Q: Which surface of the target, an ArsR-family DNA-binding transcriptional regulator from Verrucomicrobiota, does this 88-residue minibinder cover? Here are the starting sequences.

Target: MKQYEHPELDSVDIANVLQALADPCRLQIVRHLLESPEQEFACNEFPIEGAKATRSHHFQILRGAGIIRTRVDGTKCMTSLRREELDQRFPGLVAFLTQSAASPASV

Binder: ESEVEILKRKVEENREEFVAIMREYVPDVSEERAVELLNDFVEWEFGYNGPEYFFEDLMDYFKKFLGEEEALRKVKELADKILEKLAQ

A: It covers a helical face running from the target's Lys52 to Arg63, flanked by the N-terminal Lys2 to Tyr4, by Asn44, and by a strand-and-loop region around Cys77. Every structure and every effect on binding here is computed, not measured.

Q: What do p.Gly50Lys, p.Glu56Phe and p.Leu72Phe do together in the binder?

A: The predicted effect is neutral, so the starting design remains the current lead. Binder Phe56 still touches the target's Tyr4 but gives up glutamate's contact with Gln60 and salt bridge to Arg63. Binder Phe72 gains contact with target Thr54, while position 50 stays peripheral. Gains and losses may cancel.

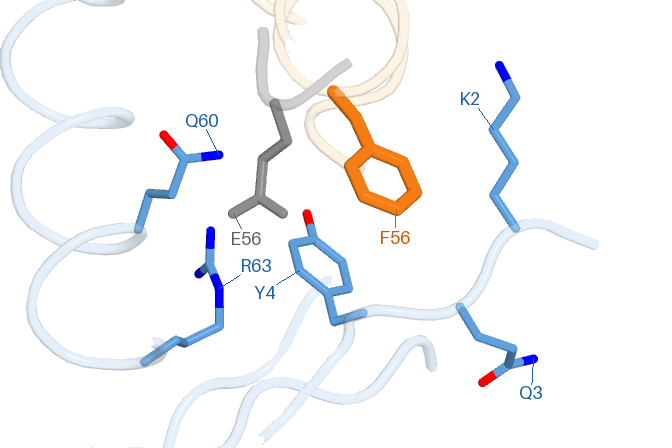
The p.Glu56Phe substitution, with the old side chain gray, the new one orange and target residues, including Tyr4, Gln60 and Arg63, blue. Each close-up shows one of several predicted models, with close polar atoms joined by dashes; the discussion ignores those that don't recur across predictions.

Q: And p.Lys76Gln?

A: Computed binding goes down, and the lysine stays. In the binder's fourth helix, it lies against the target's Ala53 and hydrogen-bonds to Thr54. The shorter glutamine manages only a hydrogen bond to the Ala53 backbone, suggesting that reach matters here.

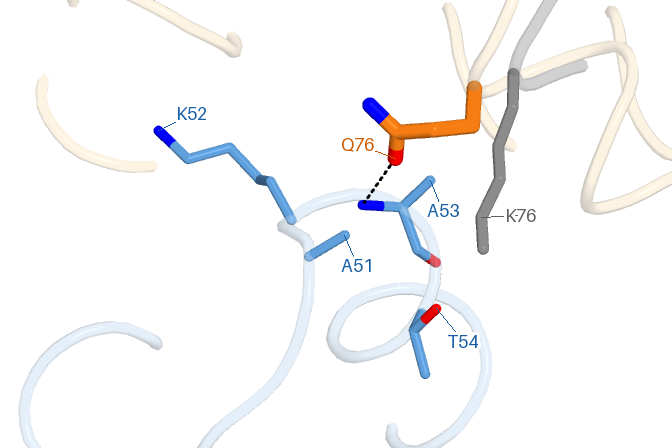
The p.Lys76Gln substitution beside target Ala53 and Thr54.

Q: How about p.Tyr53Met, p.Met59Tyr and p.Glu68Arg?

A: The modelled interface deteriorates sharply, with no reliable placement of the binder, so the lead stands. The design removes the ring lying along target residues Lys2 to Tyr4, enlarges a marginal neighbour of target Gln60, and reverses the charge of a hydrogen-bond partner of target His57. Any of these could be responsible.

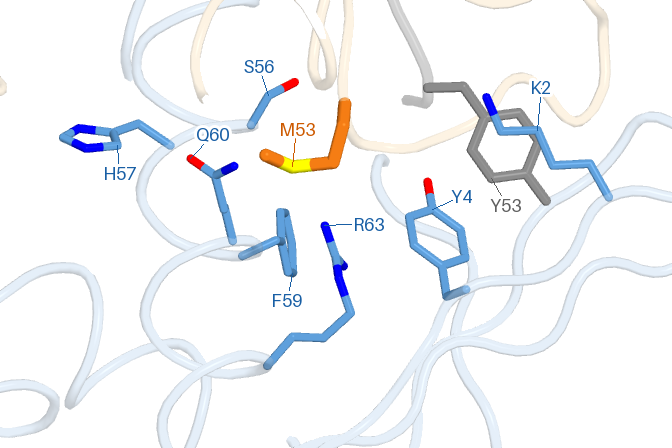
The p.Tyr53Met variant laid onto the earlier pose, near target Lys2 and Tyr4.

Q: What does p.Leu72Phe do alone?

A: It is predicted to weaken binding and is set aside. Like leucine, the ring touches the target's Ala53 and His57, and it also reaches Thr54. However, binder Lys76 loses its hydrogen bond to that threonine, a trade that may be unfavorable in this design.

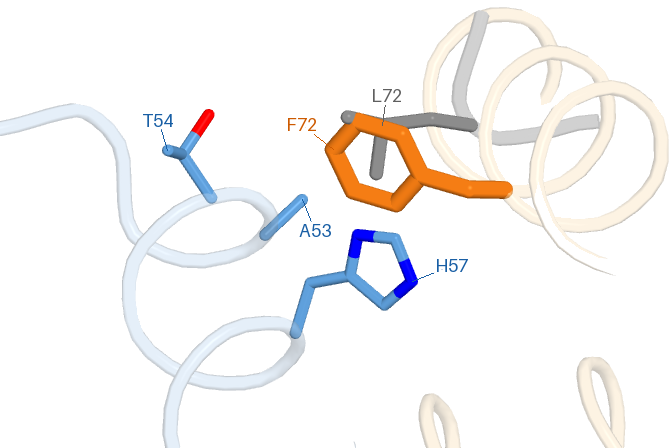
The p.Leu72Phe substitution with target Ala53, Thr54 and His57.

Q: What about p.Glu52Asp, p.Phe55Trp and p.Glu56Arg?

A: The predicted effect is strongly negative; the binder's position becomes uncertain, and none is kept. Both binder glutamates form salt bridges with the target's Arg63, and one is now shortened while the other turns positive. Tryptophan may also crowd the spot where binder Phe55 meets target Ala53, Ser56, His57 and Gln60.

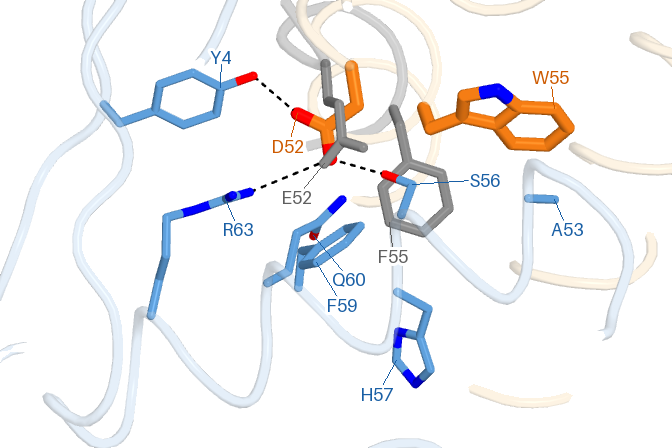
The p.Glu52Asp and p.Phe55Trp substitutions near target Ser56, His57 and Arg63.

Q: And p.Tyr53Phe?

A: Computed binding goes up, making this the current lead. Without its hydroxyl, the ring in the binder's third helix loses a hydrogen bond to the backbone of target Lys2. It still lies along the target's Lys2, Gln3 and Tyr4 and now meets Val72, so nonpolar contact seems to matter more than that bond.

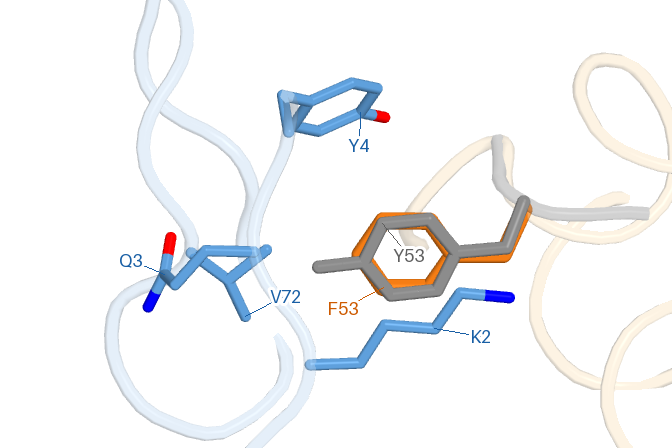
The p.Tyr53Phe substitution among target Lys2, Gln3, Tyr4 and Val72.

Q: How does that lead respond to p.Glu52Ile and p.Phe55Ile?

A: They are predicted to weaken binding greatly, leaving no dependable bound structure, and are discarded. Isoleucine cannot reproduce binder Glu52's side-chain bonds to the target's Ser56 and Arg63. At binder position 55, its branched shape probably covers the target helix less well than a flat ring.

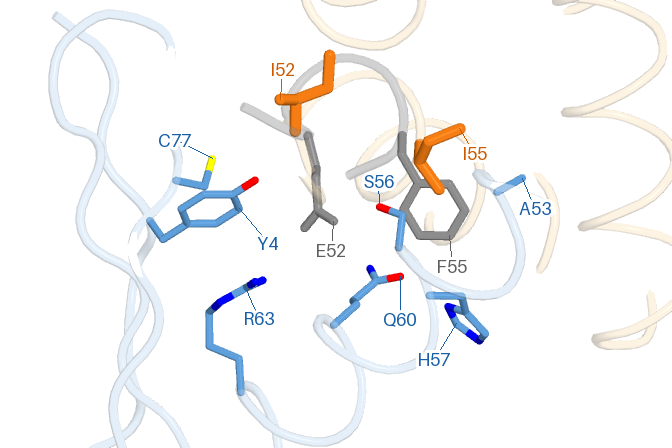
The p.Glu52Ile and p.Phe55Ile substitutions near target Ser56, His57 and Arg63.

Q: What happens with p.Glu45Tyr and p.Leu72Phe?

A: The modelled interface improves, and both join the current lead. In the binder's second helix, Tyr45 rests against target Lys52, which the glutamate only grazed. Binder Phe72 again reaches target Thr54 while Lys76 loses its bond there. Elsewhere, binder Tyr48 hydrogen-bonds to target Asn44, and binder Met59 meets target Gln60. Given the earlier result for Phe72 alone, the tyrosine may be what helps, but the background has changed too.

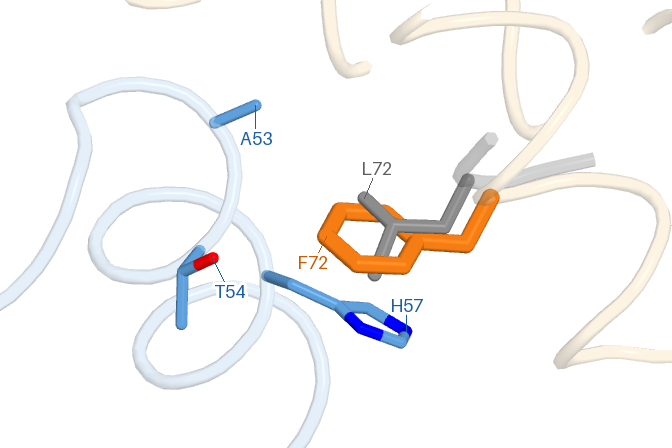
The p.Leu72Phe substitution next to target Ala53, Thr54 and His57.

Q: And p.Trp44Pro with p.Phe55Ile?

A: Computed binding goes down steeply, with no trustworthy arrangement of the two chains, so the lead is unchanged. Binder Trp44 covers the target's Lys52, Ala53 and Ser56, hydrogen-bonding to Ser56 and, through its backbone, to Lys52. Proline removes that ring and may distort the helix, while the Phe55 ring disappears as well.

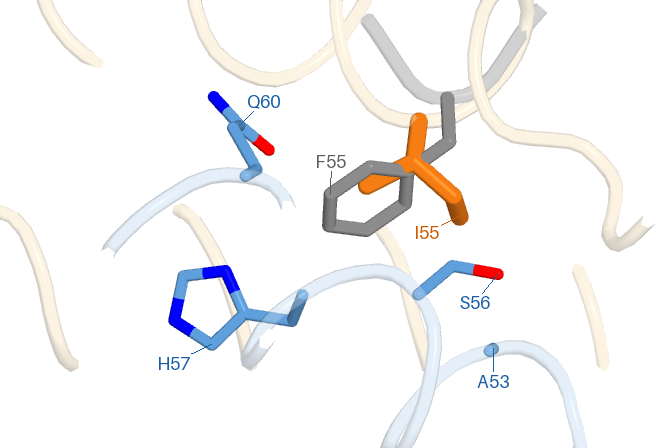
The p.Phe55Ile substitution facing target Ala53, Ser56, His57 and Gln60.

Q: What about p.Glu52Arg, p.Met59Glu and p.Glu68Arg?

A: The predicted effect is heavily negative, no convincing complex emerges, and all are dropped. Binder Arg52 would put a positive charge near the target's Arg63, where a salt bridge was. The others disturb contacts with target Gln60 and His57, so repulsion is only one possible cause.

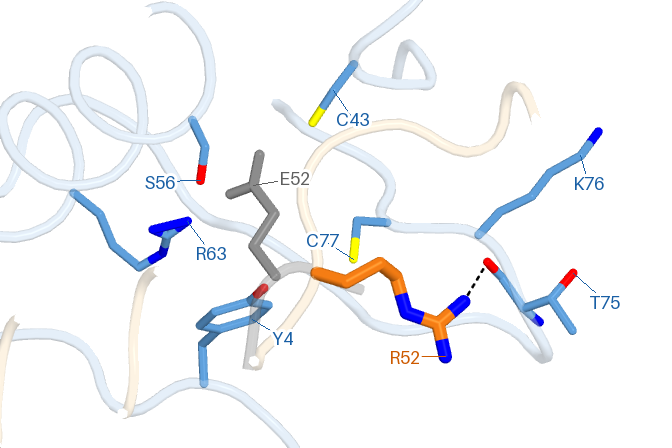
The p.Glu52Arg substitution near target Tyr4, Ser56 and Arg63.

Q: How do p.Pro51Arg and p.Phe53Lys fare?

A: The modelled interface deteriorates badly, and the binder cannot be placed with confidence; neither is kept. Both original residues touch the target's nonpolar Val72. Flexible, positive side chains probably suit that surface poorly, especially with target Lys2 nearby.

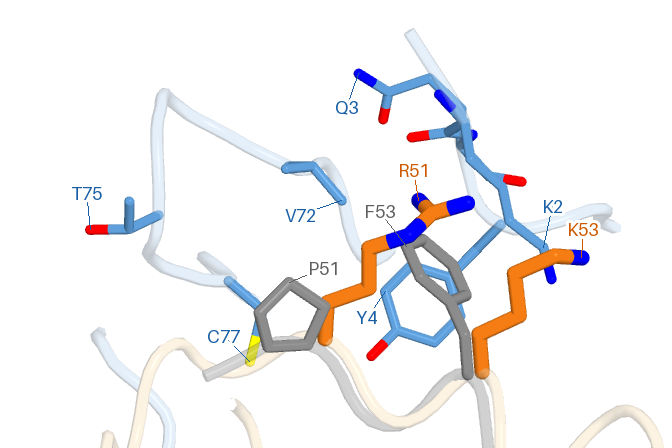
The p.Pro51Arg and p.Phe53Lys variant laid onto the earlier pose, near target Lys2, Tyr4 and Val72.

Q: And p.Phe55His with p.Glu56Leu?

A: The pair is predicted to weaken binding by a wide margin, so the lead holds. Binder His55 hydrogen-bonds to the target's Gln60 but no longer touches Ala53. Binder Leu56 stays against target Tyr4 and Gln60, but loses the hydrogen bond to Gln60 and the salt bridge to Arg63. Since Phe56 lost that bridge in a neutral design, position 55 is the likelier cause.

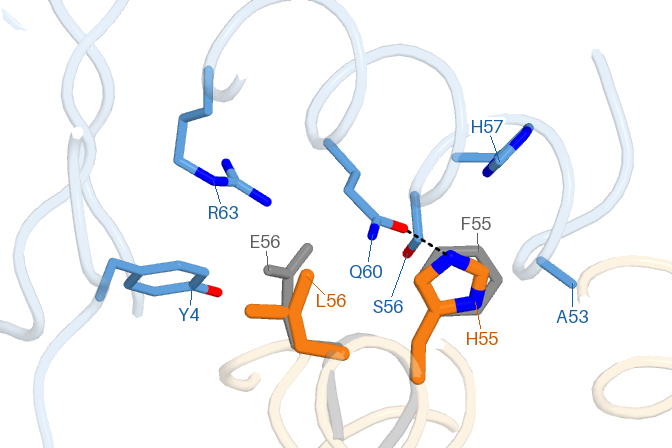
The p.Phe55His and p.Glu56Leu substitutions with target Ala53, Gln60 and Arg63.

Q: What do p.Asn49Asp, p.Glu52Asp and p.Ala79Met do?

A: The predicted effect is positive, and this becomes the current lead. In the binder's loop, Asp49 exchanges hydrogen bonds with target Asn44 and Cys77 for a salt bridge with Lys52. Binder Asp52 loses the bridge to target Arg63 but keeps a hydrogen bond to Ser56 and adds one to Tyr4. Binder Met79 reaches target Ala53, where alanine made no lasting contact. The gain belongs to the combination, and comes despite binder Tyr45 and Tyr48 losing their recent contacts.

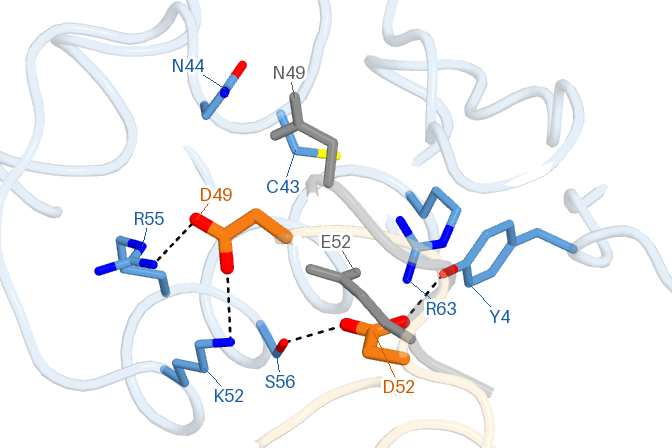
The p.Asn49Asp and p.Glu52Asp substitutions among target Tyr4, Asn44, Lys52 and Ser56.

Q: And p.Asn39Phe with p.Tyr48Asp?

A: Computed binding is essentially unchanged, as is the lead. Binder position 39 has no persistent target contact with either residue. Binder Tyr48 now only brushes target Lys52, so there is apparently little to lose when aspartate replaces it.

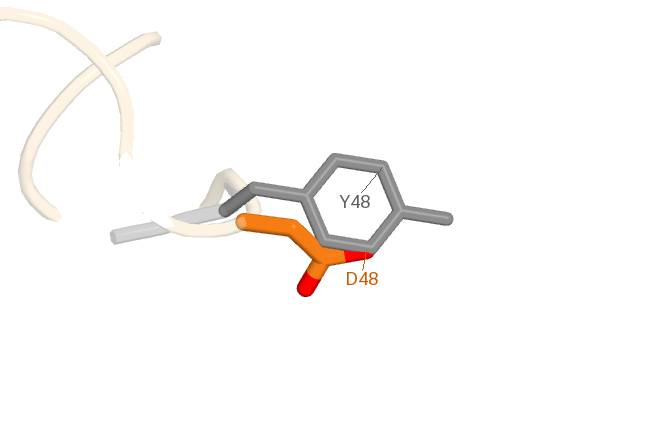
The p.Tyr48Asp substitution, with no target residue close enough to be drawn.

Q: What about p.Arg33Lys, p.Asp49Asn and p.Phe55Asn?

A: The modelled interface deteriorates severely, with no credible binding position, and the design is set aside. Binder position 33 stays positive near target Lys2, while position 49 loses the charge that pairs with target Lys52. Earlier leads tolerate Asn49, so suspicion falls mainly on the small, polar residue replacing binder Phe55.

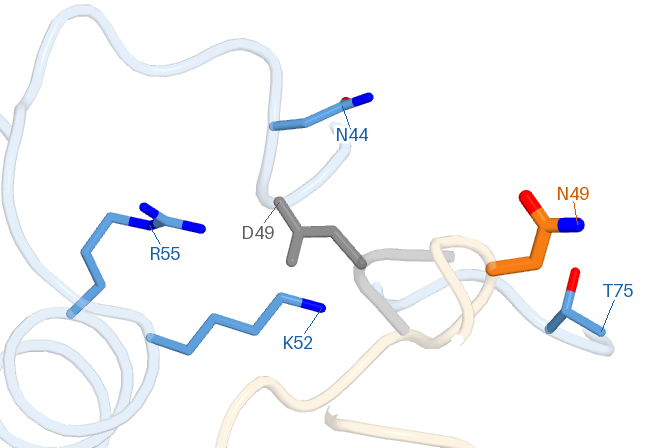
The p.Asp49Asn variant laid onto the earlier pose, near target Asn44 and Lys52.

Q: What does p.Phe55Glu do on its own?

A: Computed binding goes down a long way, and phenylalanine stays. The glutamate hydrogen-bonds to the target's Ser56 and the His57 backbone but loses contact with Ala53. This isolates position 55, suggesting that new polar bonds cannot make up for the close fit of its nonpolar ring.

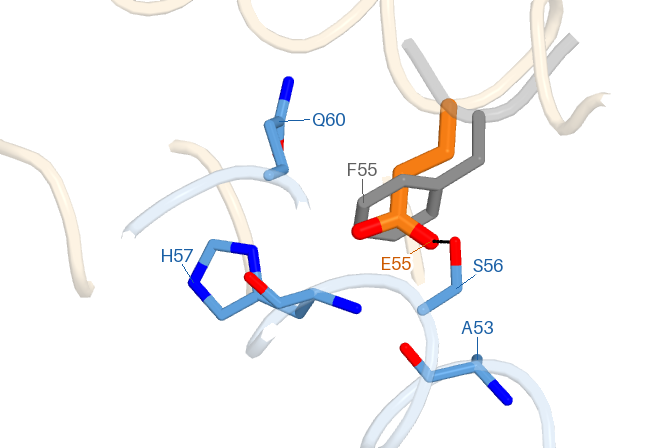
The p.Phe55Glu substitution against target Ala53, Ser56 and His57.

Q: And p.Tyr45Arg, p.Phe55Tyr and p.Phe72Met?

A: They are predicted to weaken binding drastically, leaving the complex poorly defined, and none carries forward. Binder Arg45 brings positive charge near target Lys52, and Met72 removes a ring from target Ala53, Thr54 and His57. Even the added hydroxyl at binder position 55 may fit poorly, though the effects cannot be separated.

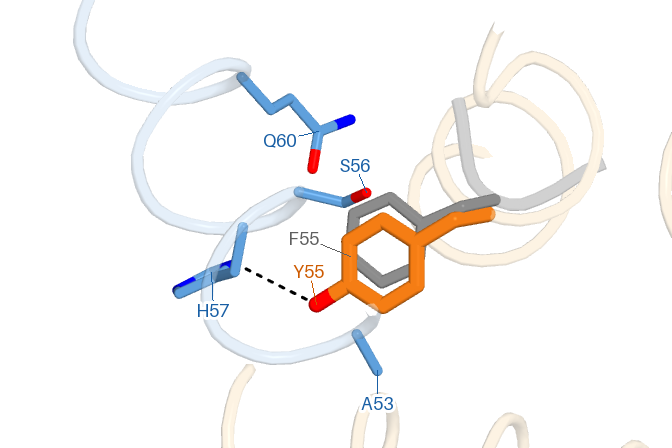
The p.Phe55Tyr substitution near target Ala53, Ser56, His57 and Gln60.

Q: How about p.Glu3Leu with p.Asn39Phe?

A: The predicted effect is negative, so the lead remains. Neither binder position holds a contact with the target before or after, and binder Asp49 even gains a backbone hydrogen bond to target Cys77. The contacts do not explain the decline.

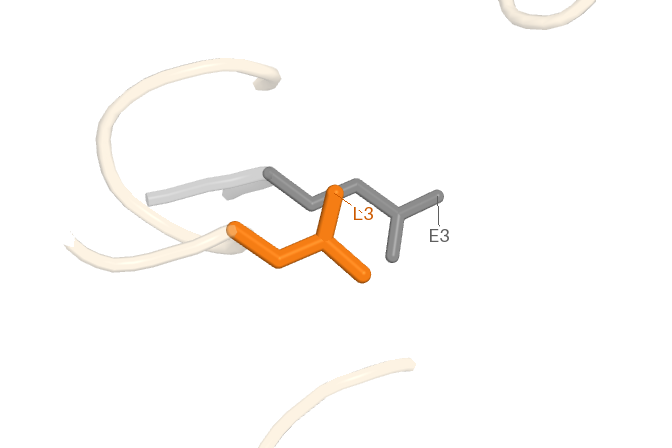
The p.Glu3Leu substitution, with no target residue near enough to show.

Q: Which design is best overall?

A: The one carrying p.Glu45Tyr, p.Asn49Asp, p.Glu52Asp, p.Tyr53Phe, p.Leu72Phe and p.Ala79Met. Its computed binding is far above that of the starting design, and its interface is modelled with confidence.

Final sequence: ESEVEILKRKVEENREEFVAIMREYVPDVSEERAVELLNDFVEWYFGYDGPDFFFEDLMDYFKKFLGEEEAFRKVKELMDKILEKLAQ

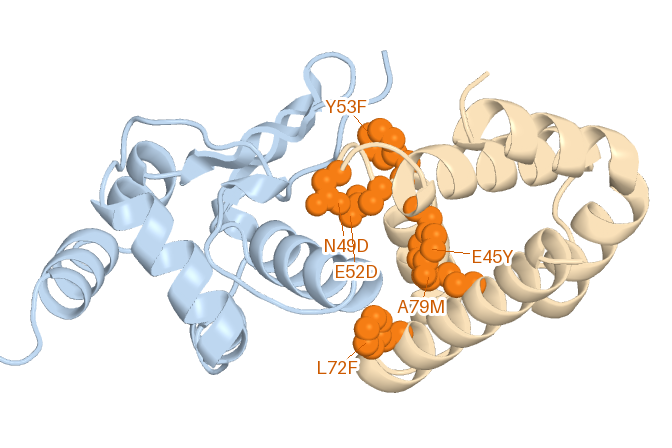
The whole final complex, with the target pale blue, the binder pale orange and side chains that differ from the start as orange spheres.

Q: What does this target want from a binder?

A: The predictions favor nonpolar cover over the target's Lys52 to His57, supplied by binder Trp44, Phe55, Phe72 and Met79, although Phe72 appears in an improved design only alongside other changes. Phe55 has the strongest support, since every design replacing it fares much worse. At binder position 53, phenylalanine is preferred to tyrosine against the target's N-terminus and Val72.

Around these, the predictions favor acidic and hydrogen-bonding partners: binder Asp49 for target Lys52, Asp52 for Tyr4 and Ser56, Glu56 for Gln60 and Arg63, Asp57 for Lys2, and Glu68 for His57. They argue against changing binder Phe55 or shortening Lys76 to glutamine and, on evidence from combined substitutions only, against proline at position 44 or positive charges at 45, 51 to 53, 56 and 68.